# Shaping a minibinder for a RiboL-PSP-HEPN protein

The target is a RiboL-PSP-HEPN domain-containing protein from Pseudomonadaceae.

Target sequence: MDVVHMLYSQVRELDDFLLGNGEVSLKSVADSNFRKSILLASASFFEKEVTDLVLDYTKKITNNDSRLVSFVHKKGLTRQYHSLFSWEAKNCNAFYALFGEEFKAYFSDLVNQDQALEGAVKSFIEVGAERNRLVHQNFGSYTIEKTSEEIFGMHTNALRFVQKLREALDLKATE

Starting binder: KKKKKDKRERKERRDFEEYVVDRFLEFLYLLFKADPDDEDEFFDEIFDEFLRFLKRLMEKFKKR

Co-folded model of the target and the binder:
Amino acid sequence: MDVVHMLYSQVRELDDFLLGNGEVSLKSVADSNFRKSILLASASFFEKEVTDLVLDYTKKITNNDSRLVSFVHKKGLTRQYHSLFSWEAKNCNAFYALFGEEFKAYFSDLVNQDQALEGAVKSFIEVGAERNRLVHQNFGSYTIEKTSEEIFGMHTNALRFVQKLREALDLKATE
Amino acid sequence: KKKKKDKRERKERRDFEEYVVDRFLEFLYLLFKADPDDEDEFFDEIFDEFLRFLKRLMEKFKKR
């Protein structure tokens, strides 16, 4: 159970309590914060997972050569995550292309052949795109239309994408 | 009679407020632990929204 699951469990518990006490107004205010918090937590979770995934792959292929691993980490990953994707796209093809056109063709074909994986990719992109809208607008006044349940649903769907990406790079699944 | 009812209502409100604040503090604790190293430039924004929620909670219970 990841931390986003734990956060969502707290949301459910407080929402039920507030509704059970007839506190619709307080629930509405809390829900606004919860949606933003879960979204940011999910986006941060995937930033860490994808960053770690690329670093793990680099270590594997280079037999953990410290100089090359450090260069990839510092120039390719540190403060670069959001630039690795085209968040306006409905796919991750720009990310796959960073590993070469052969890998891009391979993974995009996997996505095209698997509707569940395609949905996972769309959920992953939507988490990042919504996070970008939140942080590039007036944060305090920005309204997320998706409910906490819908945001958590996107998070759980997106986990399938990251798992498949690890498999495609011959990495172990995270536990 | 009236004073006894008012005292009970104040205790019930305090118990309600404590529960809500405790749940929110647990949520913020988990959110803080979810952050990657120095990538959470928006924690202050989330914390400011929590403070606004607290203000709303206190204003709600100024009514009798």

Every structure and outcome here is a model's prediction, untested by experiment.

## The binder's two helices

Do L31->H and F50->T together make a poorer binder than the starting design? Yes, poorer by prediction. L31, in the binder's first helix, lies against target L7 and S37, while F50, in the second, grazes target N33. With both made polar, the model cannot place the binder reliably, and neither substitution can be blamed alone.

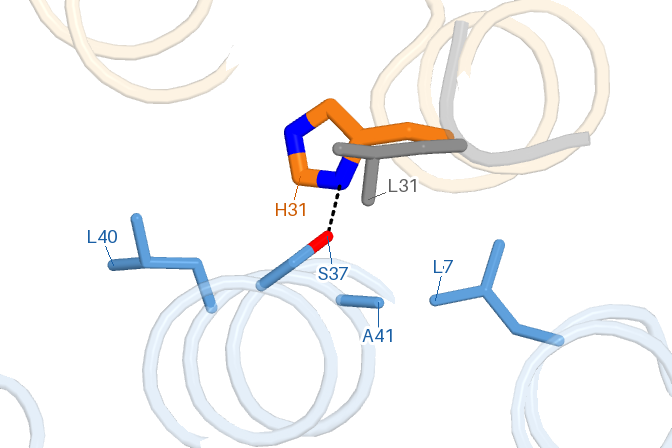
L31->H near target L7, S37, L40 and A41, with the old side chain gray, the new one orange and target residues blue. In every panel, a dashed line is a polar contact in that particular model; some don't hold up in repeat predictions, and the text doesn't count them.

If we swap in E45->I, does the binder hold on any differently? Yes, it is predicted to lose hold. E45, in the second helix, rests against target F139. Isoleucine might seem a natural partner for that ring, yet the binder's placement becomes uncertain, and the contacts do not say why.

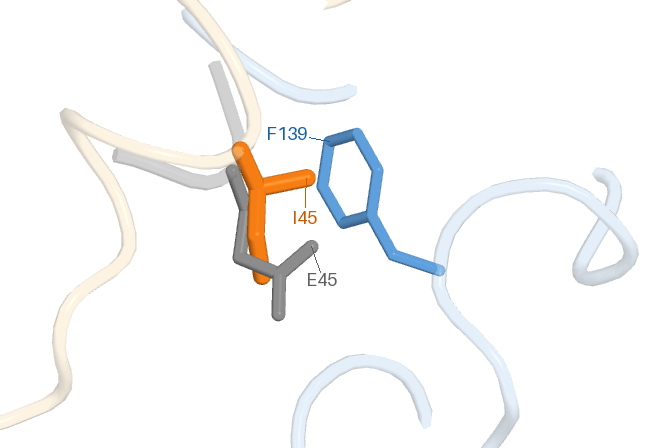
E45->I beside target F139.

Up, down, or flat: predicted binding after L31->A? Down, again without a dependable pose. Alanine is probably too short to reach target L7 and S37 as leucine does. The starting design remains the running best.

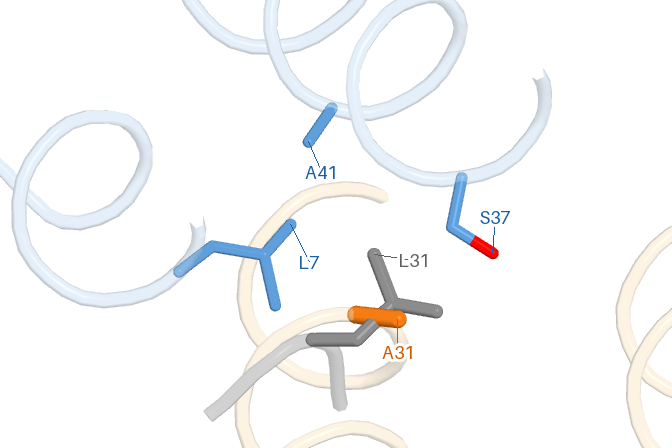
L31->A near target L7, S37 and A41.

Is the interaction likely to be reinforced by R23->K? Yes, likely reinforced. In the first helix, arginine touches target L14; lysine keeps that contact and adds a salt bridge to target E13, perhaps because its charge is better placed. Elsewhere, binder F43 and the backbone of A34 engage target S44. This becomes the running best.

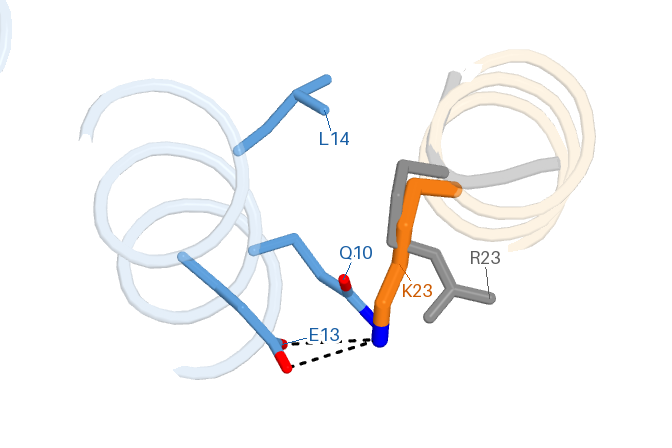
R23->K with target Q10, E13 and L14.

## Around target F139 and F17

Is the E49->V variant a poorer binder than the running best? No, it is modelled as equivalent, and is not kept. This second-helix position trades a salt bridge with target K36 and contact with F139 for contact with N33, suggesting that the bridge is dispensable.

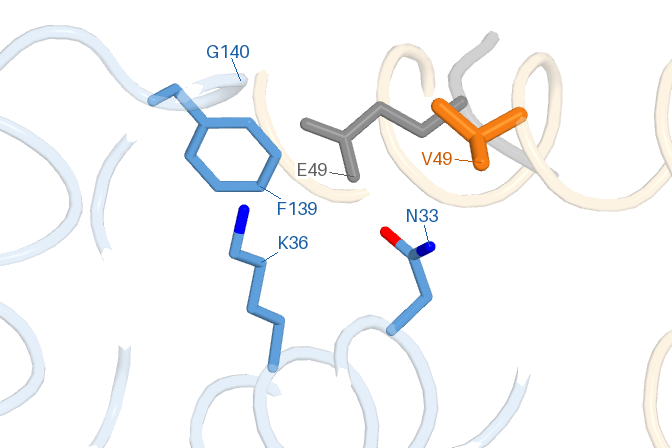
E49->V among target N33, K36, F139 and G140.

With F42->A, does the binder's hold change? Yes, it is predicted to hold on better, and we carry this forward. The second-helix phenylalanine touches target L40, V135 and F139, whereas alanine reaches only L40. Lost contacts hardly explain a gain, though the ring may have been crowding this corner.

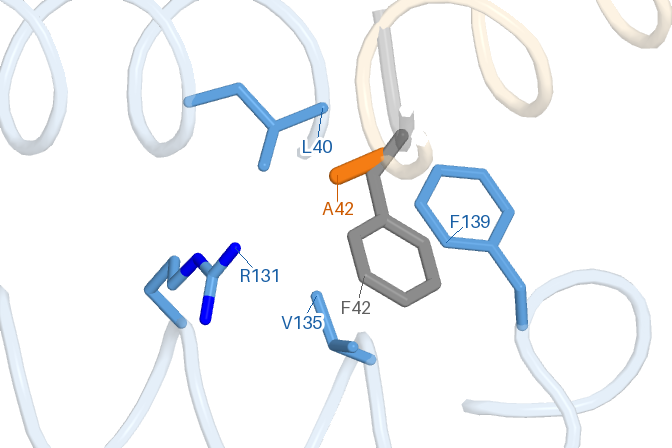
F42->A near target L40, R131, V135 and F139.

Does predicted binding go up, down, or stay flat after F16->H, V20->A and P36->L? Down. In the first helix, H16 keeps target F17 and hydrogen-bonds to N21 but loses E23, while A20 still meets F17. Loop residue 36 loses its faint touch on target S44, and binder D38 comes near the like-charged target E47. Thinner hydrophobic cover or repulsion could each contribute.

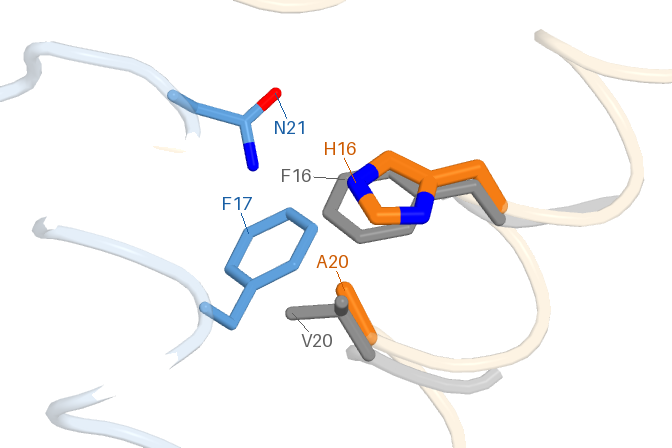
F16->H and V20->A near target F17 and N21, with the old binder laid onto the new pose.

## Along the target's helical face

Is F50->Y likely to strengthen the interaction? No, it is likely left as is. Binder F50 now lies against target N33 and F34, and tyrosine retains only N33. The added hydroxyl seems tolerated without helping, so the running best stands.

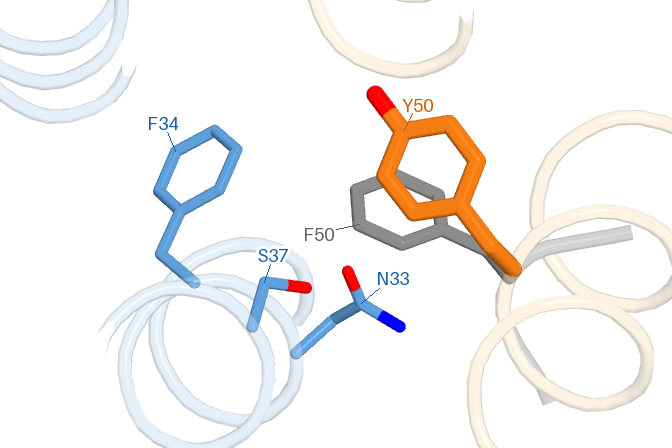
F50->Y with target N33, F34 and S37.

Does V20->I make a poorer binder? No, an equivalent one by prediction. The extra carbon extends binder position 20 from target F17 to L18 as well, but brings no clear benefit, and valine stays.

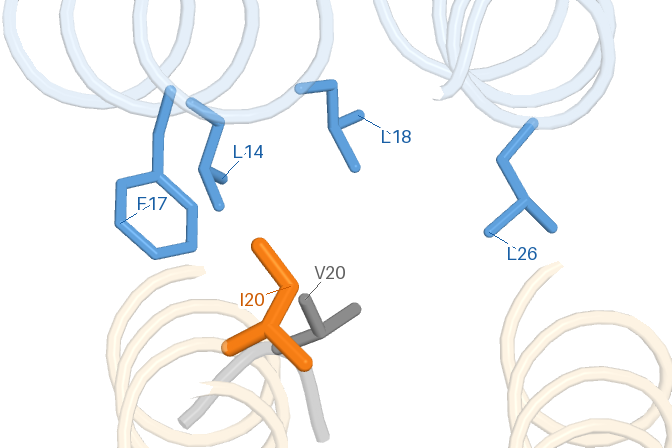
V20->I among target L14, F17, L18 and L26.

If we swap in F27->W, is the target held any differently? Yes, the modelled hold is far weaker. Binder F27, midway along the first helix, nestles among target L7, V11, F34 and S37. Tryptophan gains L14 and N33 but gives up V11, while binder F16, K23 and F24 also lose contacts. The larger ring probably pushes the helix out of its fit.

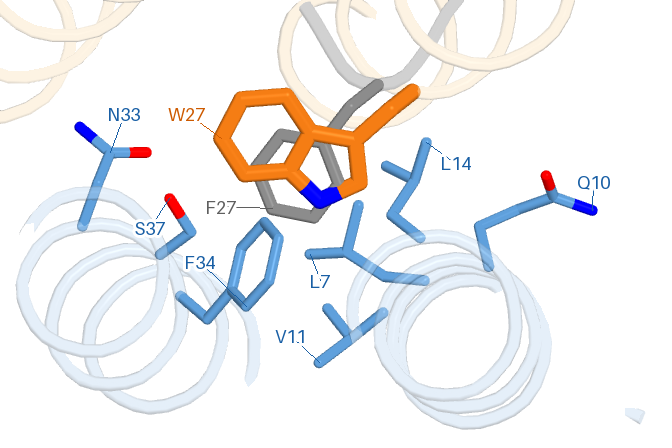
F27->W amid target L7, V11, L14, N33, F34 and S37.

Up, down, or flat: expected binding after F24->W, E26->Y and D40->A? Sharply down, with no trustworthy pose. Beforehand, first-helix F24 touches target L14, A30 and F34, E26 hydrogen-bonds to target Q10, and loop residue D40 forms a salt bridge with target R131. Added bulk and lost polar pairings are both plausible causes.

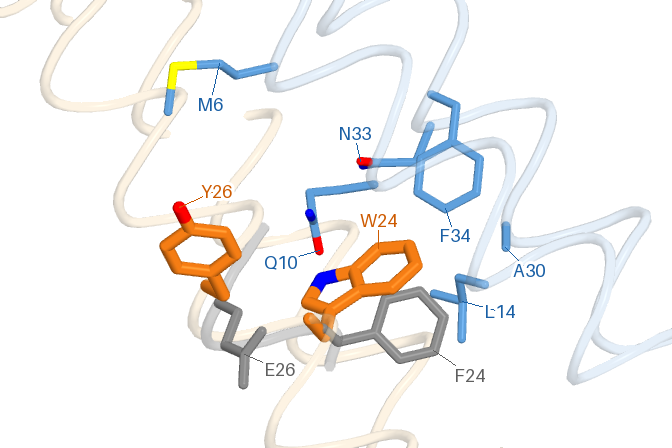
F24->W and E26->Y near target M6, Q10, L14, A30 and F34.

Is the interaction likely to be reinforced by E26->I? No, likely unchanged, so glutamate stays. Isoleucine cannot hydrogen-bond to target Q10 but leans against it, and binder K23 picks up a hydrogen bond there, perhaps compensating.

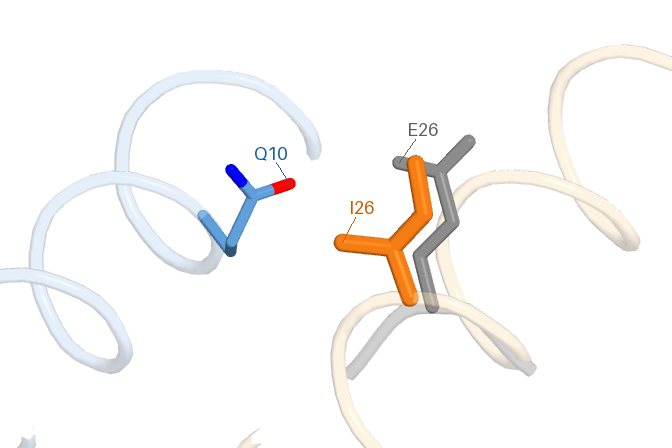
E26->I beside target Q10.

## From target K36 across to E13

Is the I46->K variant a poorer binder than the running best? Yes, far poorer by prediction. Second-helix I46 sits among target K36, S37, L40 and F139. Lysine keeps these neighbours and even hydrogen-bonds to N33, but burying a positive charge beside K36 is probably costly. The bridge from binder D40 to target R131 also disappears.

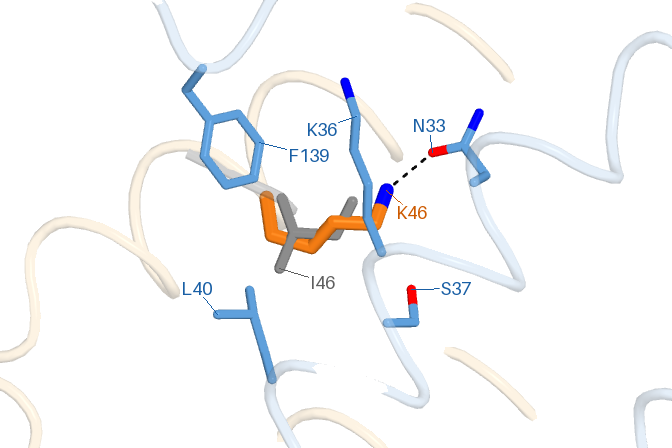
I46->K among target N33, K36, S37, L40 and F139.

With F24->L, D38->S and E49->L, does the binder hold on differently? Yes, it is expected to hold on better, and all three enter the running best. Binder L24 keeps target L14 and F34 while releasing A30. L49 gives up the bridge to target K36 and lies against F139 and G140. Loop position 38 has no lasting target contact either way. The leucines plausibly suit their nonpolar neighbours, but this step isolates no substitution.

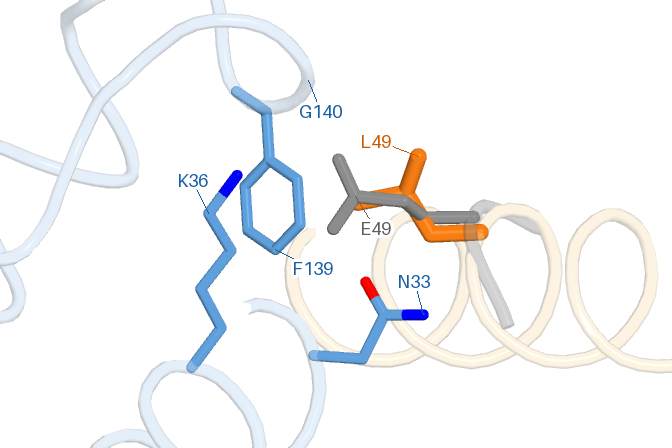
E49->L near target N33, K36, F139 and G140.

Which way does predicted binding move after K23->R, A34->E and F50->V? Far down. Binder R23 preserves the hydrogen bond to target Q10 and the salt bridge to E13. However, E34, ending the first helix, loses alanine's contacts with target V3 and A41 and its backbone hydrogen bond to S44, and V50 no longer reaches target N33 or F34. These losses may matter, though reversing the earlier gain at 23 could too.

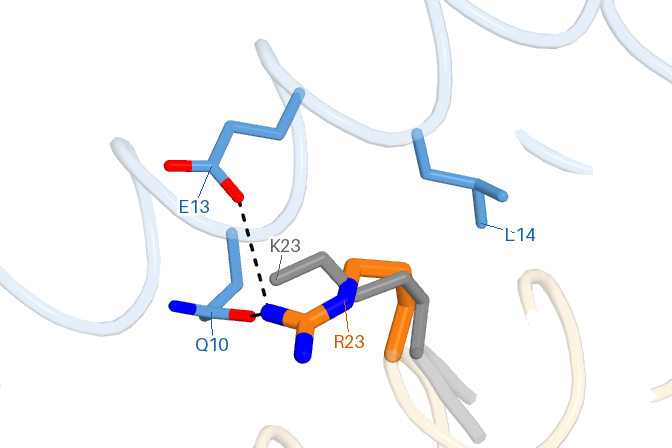
K23->R with target Q10, E13 and L14.

## The helices and their flanking loops

Are V20->T, L49->S and R64->Q likely to reinforce the interaction? No, they likely leave it as is, and are not kept. Binder T20 only brushes target F17 and its neighbours, S49 exchanges target F139 and G140 for a hydrogen bond to N33, and terminal Q64 drops a salt bridge with target E23. These positions seem forgiving, unless their effects cancel.

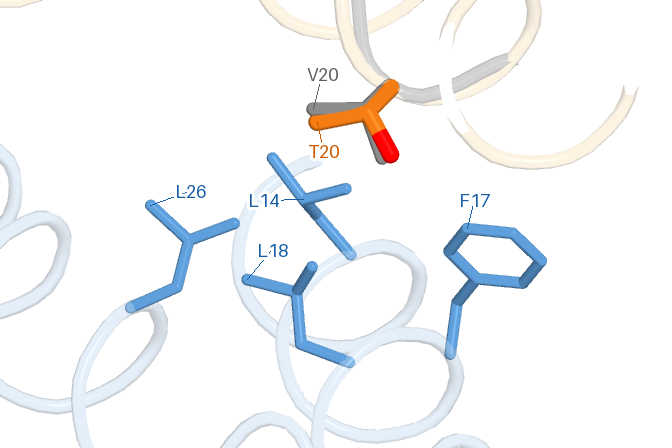
V20->T near target L14, F17, L18 and L26.

Do D35->S and F50->Y make a poorer binder? No, a better one by prediction, and both are kept. Loop position 35 goes from no lasting contact to grazing target S44. Binder Y50 keeps target F34, while binder F53 picks up N33. F50->Y alone was neutral earlier, which hints at a benefit from D35->S, but the background has changed since, and the contacts offer no clear explanation.

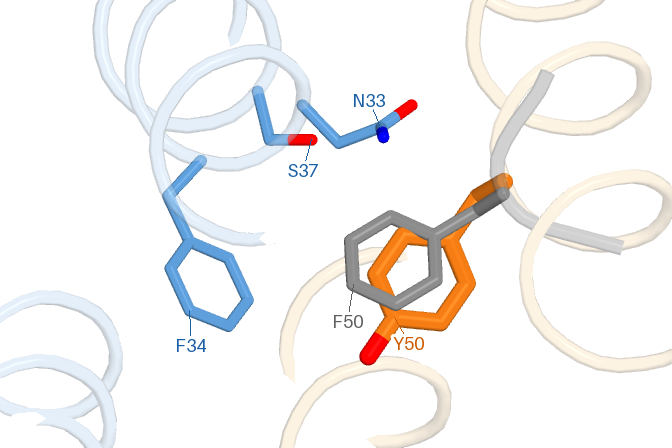
F50->Y beside target N33, F34 and S37.

## What the target wants

The best design overall carries R23->K, F24->L, D35->S, D38->S, F42->A, E49->L and F50->Y. It is predicted to bind far better than the start, with a confidently modelled interface.

Final binder: KKKKKDKRERKERRDFEEYVVDKLLEFLYLLFKASPDSEDEAFDEIFDLYLRFLKRLMEKFKKR

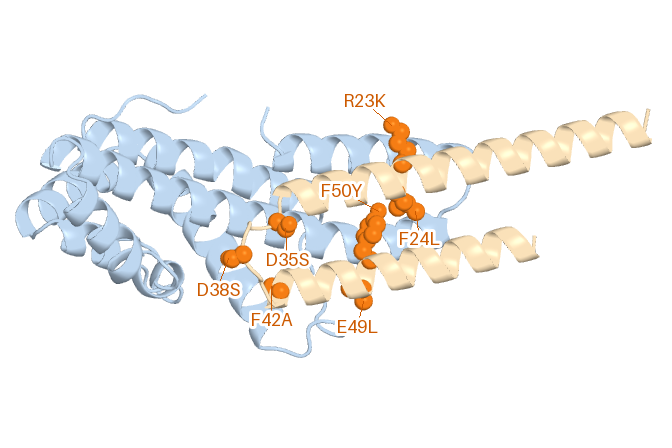
The final complex, target pale blue and binder pale orange, with side chains that differ from the start as orange spheres.

The predictions favor a closely fitted hydrophobic face across both binder helices. In the first, that means phenylalanine at 27 and leucine at 31 against target L7 and S37, supported by F16 on target F17, L24 on target L14 and F34, and a small A34 near target V3. In the second, they favor isoleucine at 46 and alanine at 42 beside target L40, glutamate at 45 against target F139, and an aromatic ring at 50 facing target F34. Binder F53 and L57 cover target L26, though neither was varied.

Among polar residues, the predictions favor lysine at 23 opposite target E13. Serines at loop positions 35 and 38 accompany gains, though only in combinations, and positions 20, 26 and 49 allow some variety. The predictions argue against enlarging 27 to tryptophan, shrinking 31 to alanine, putting isoleucine at 45, or bringing a positive charge to 46.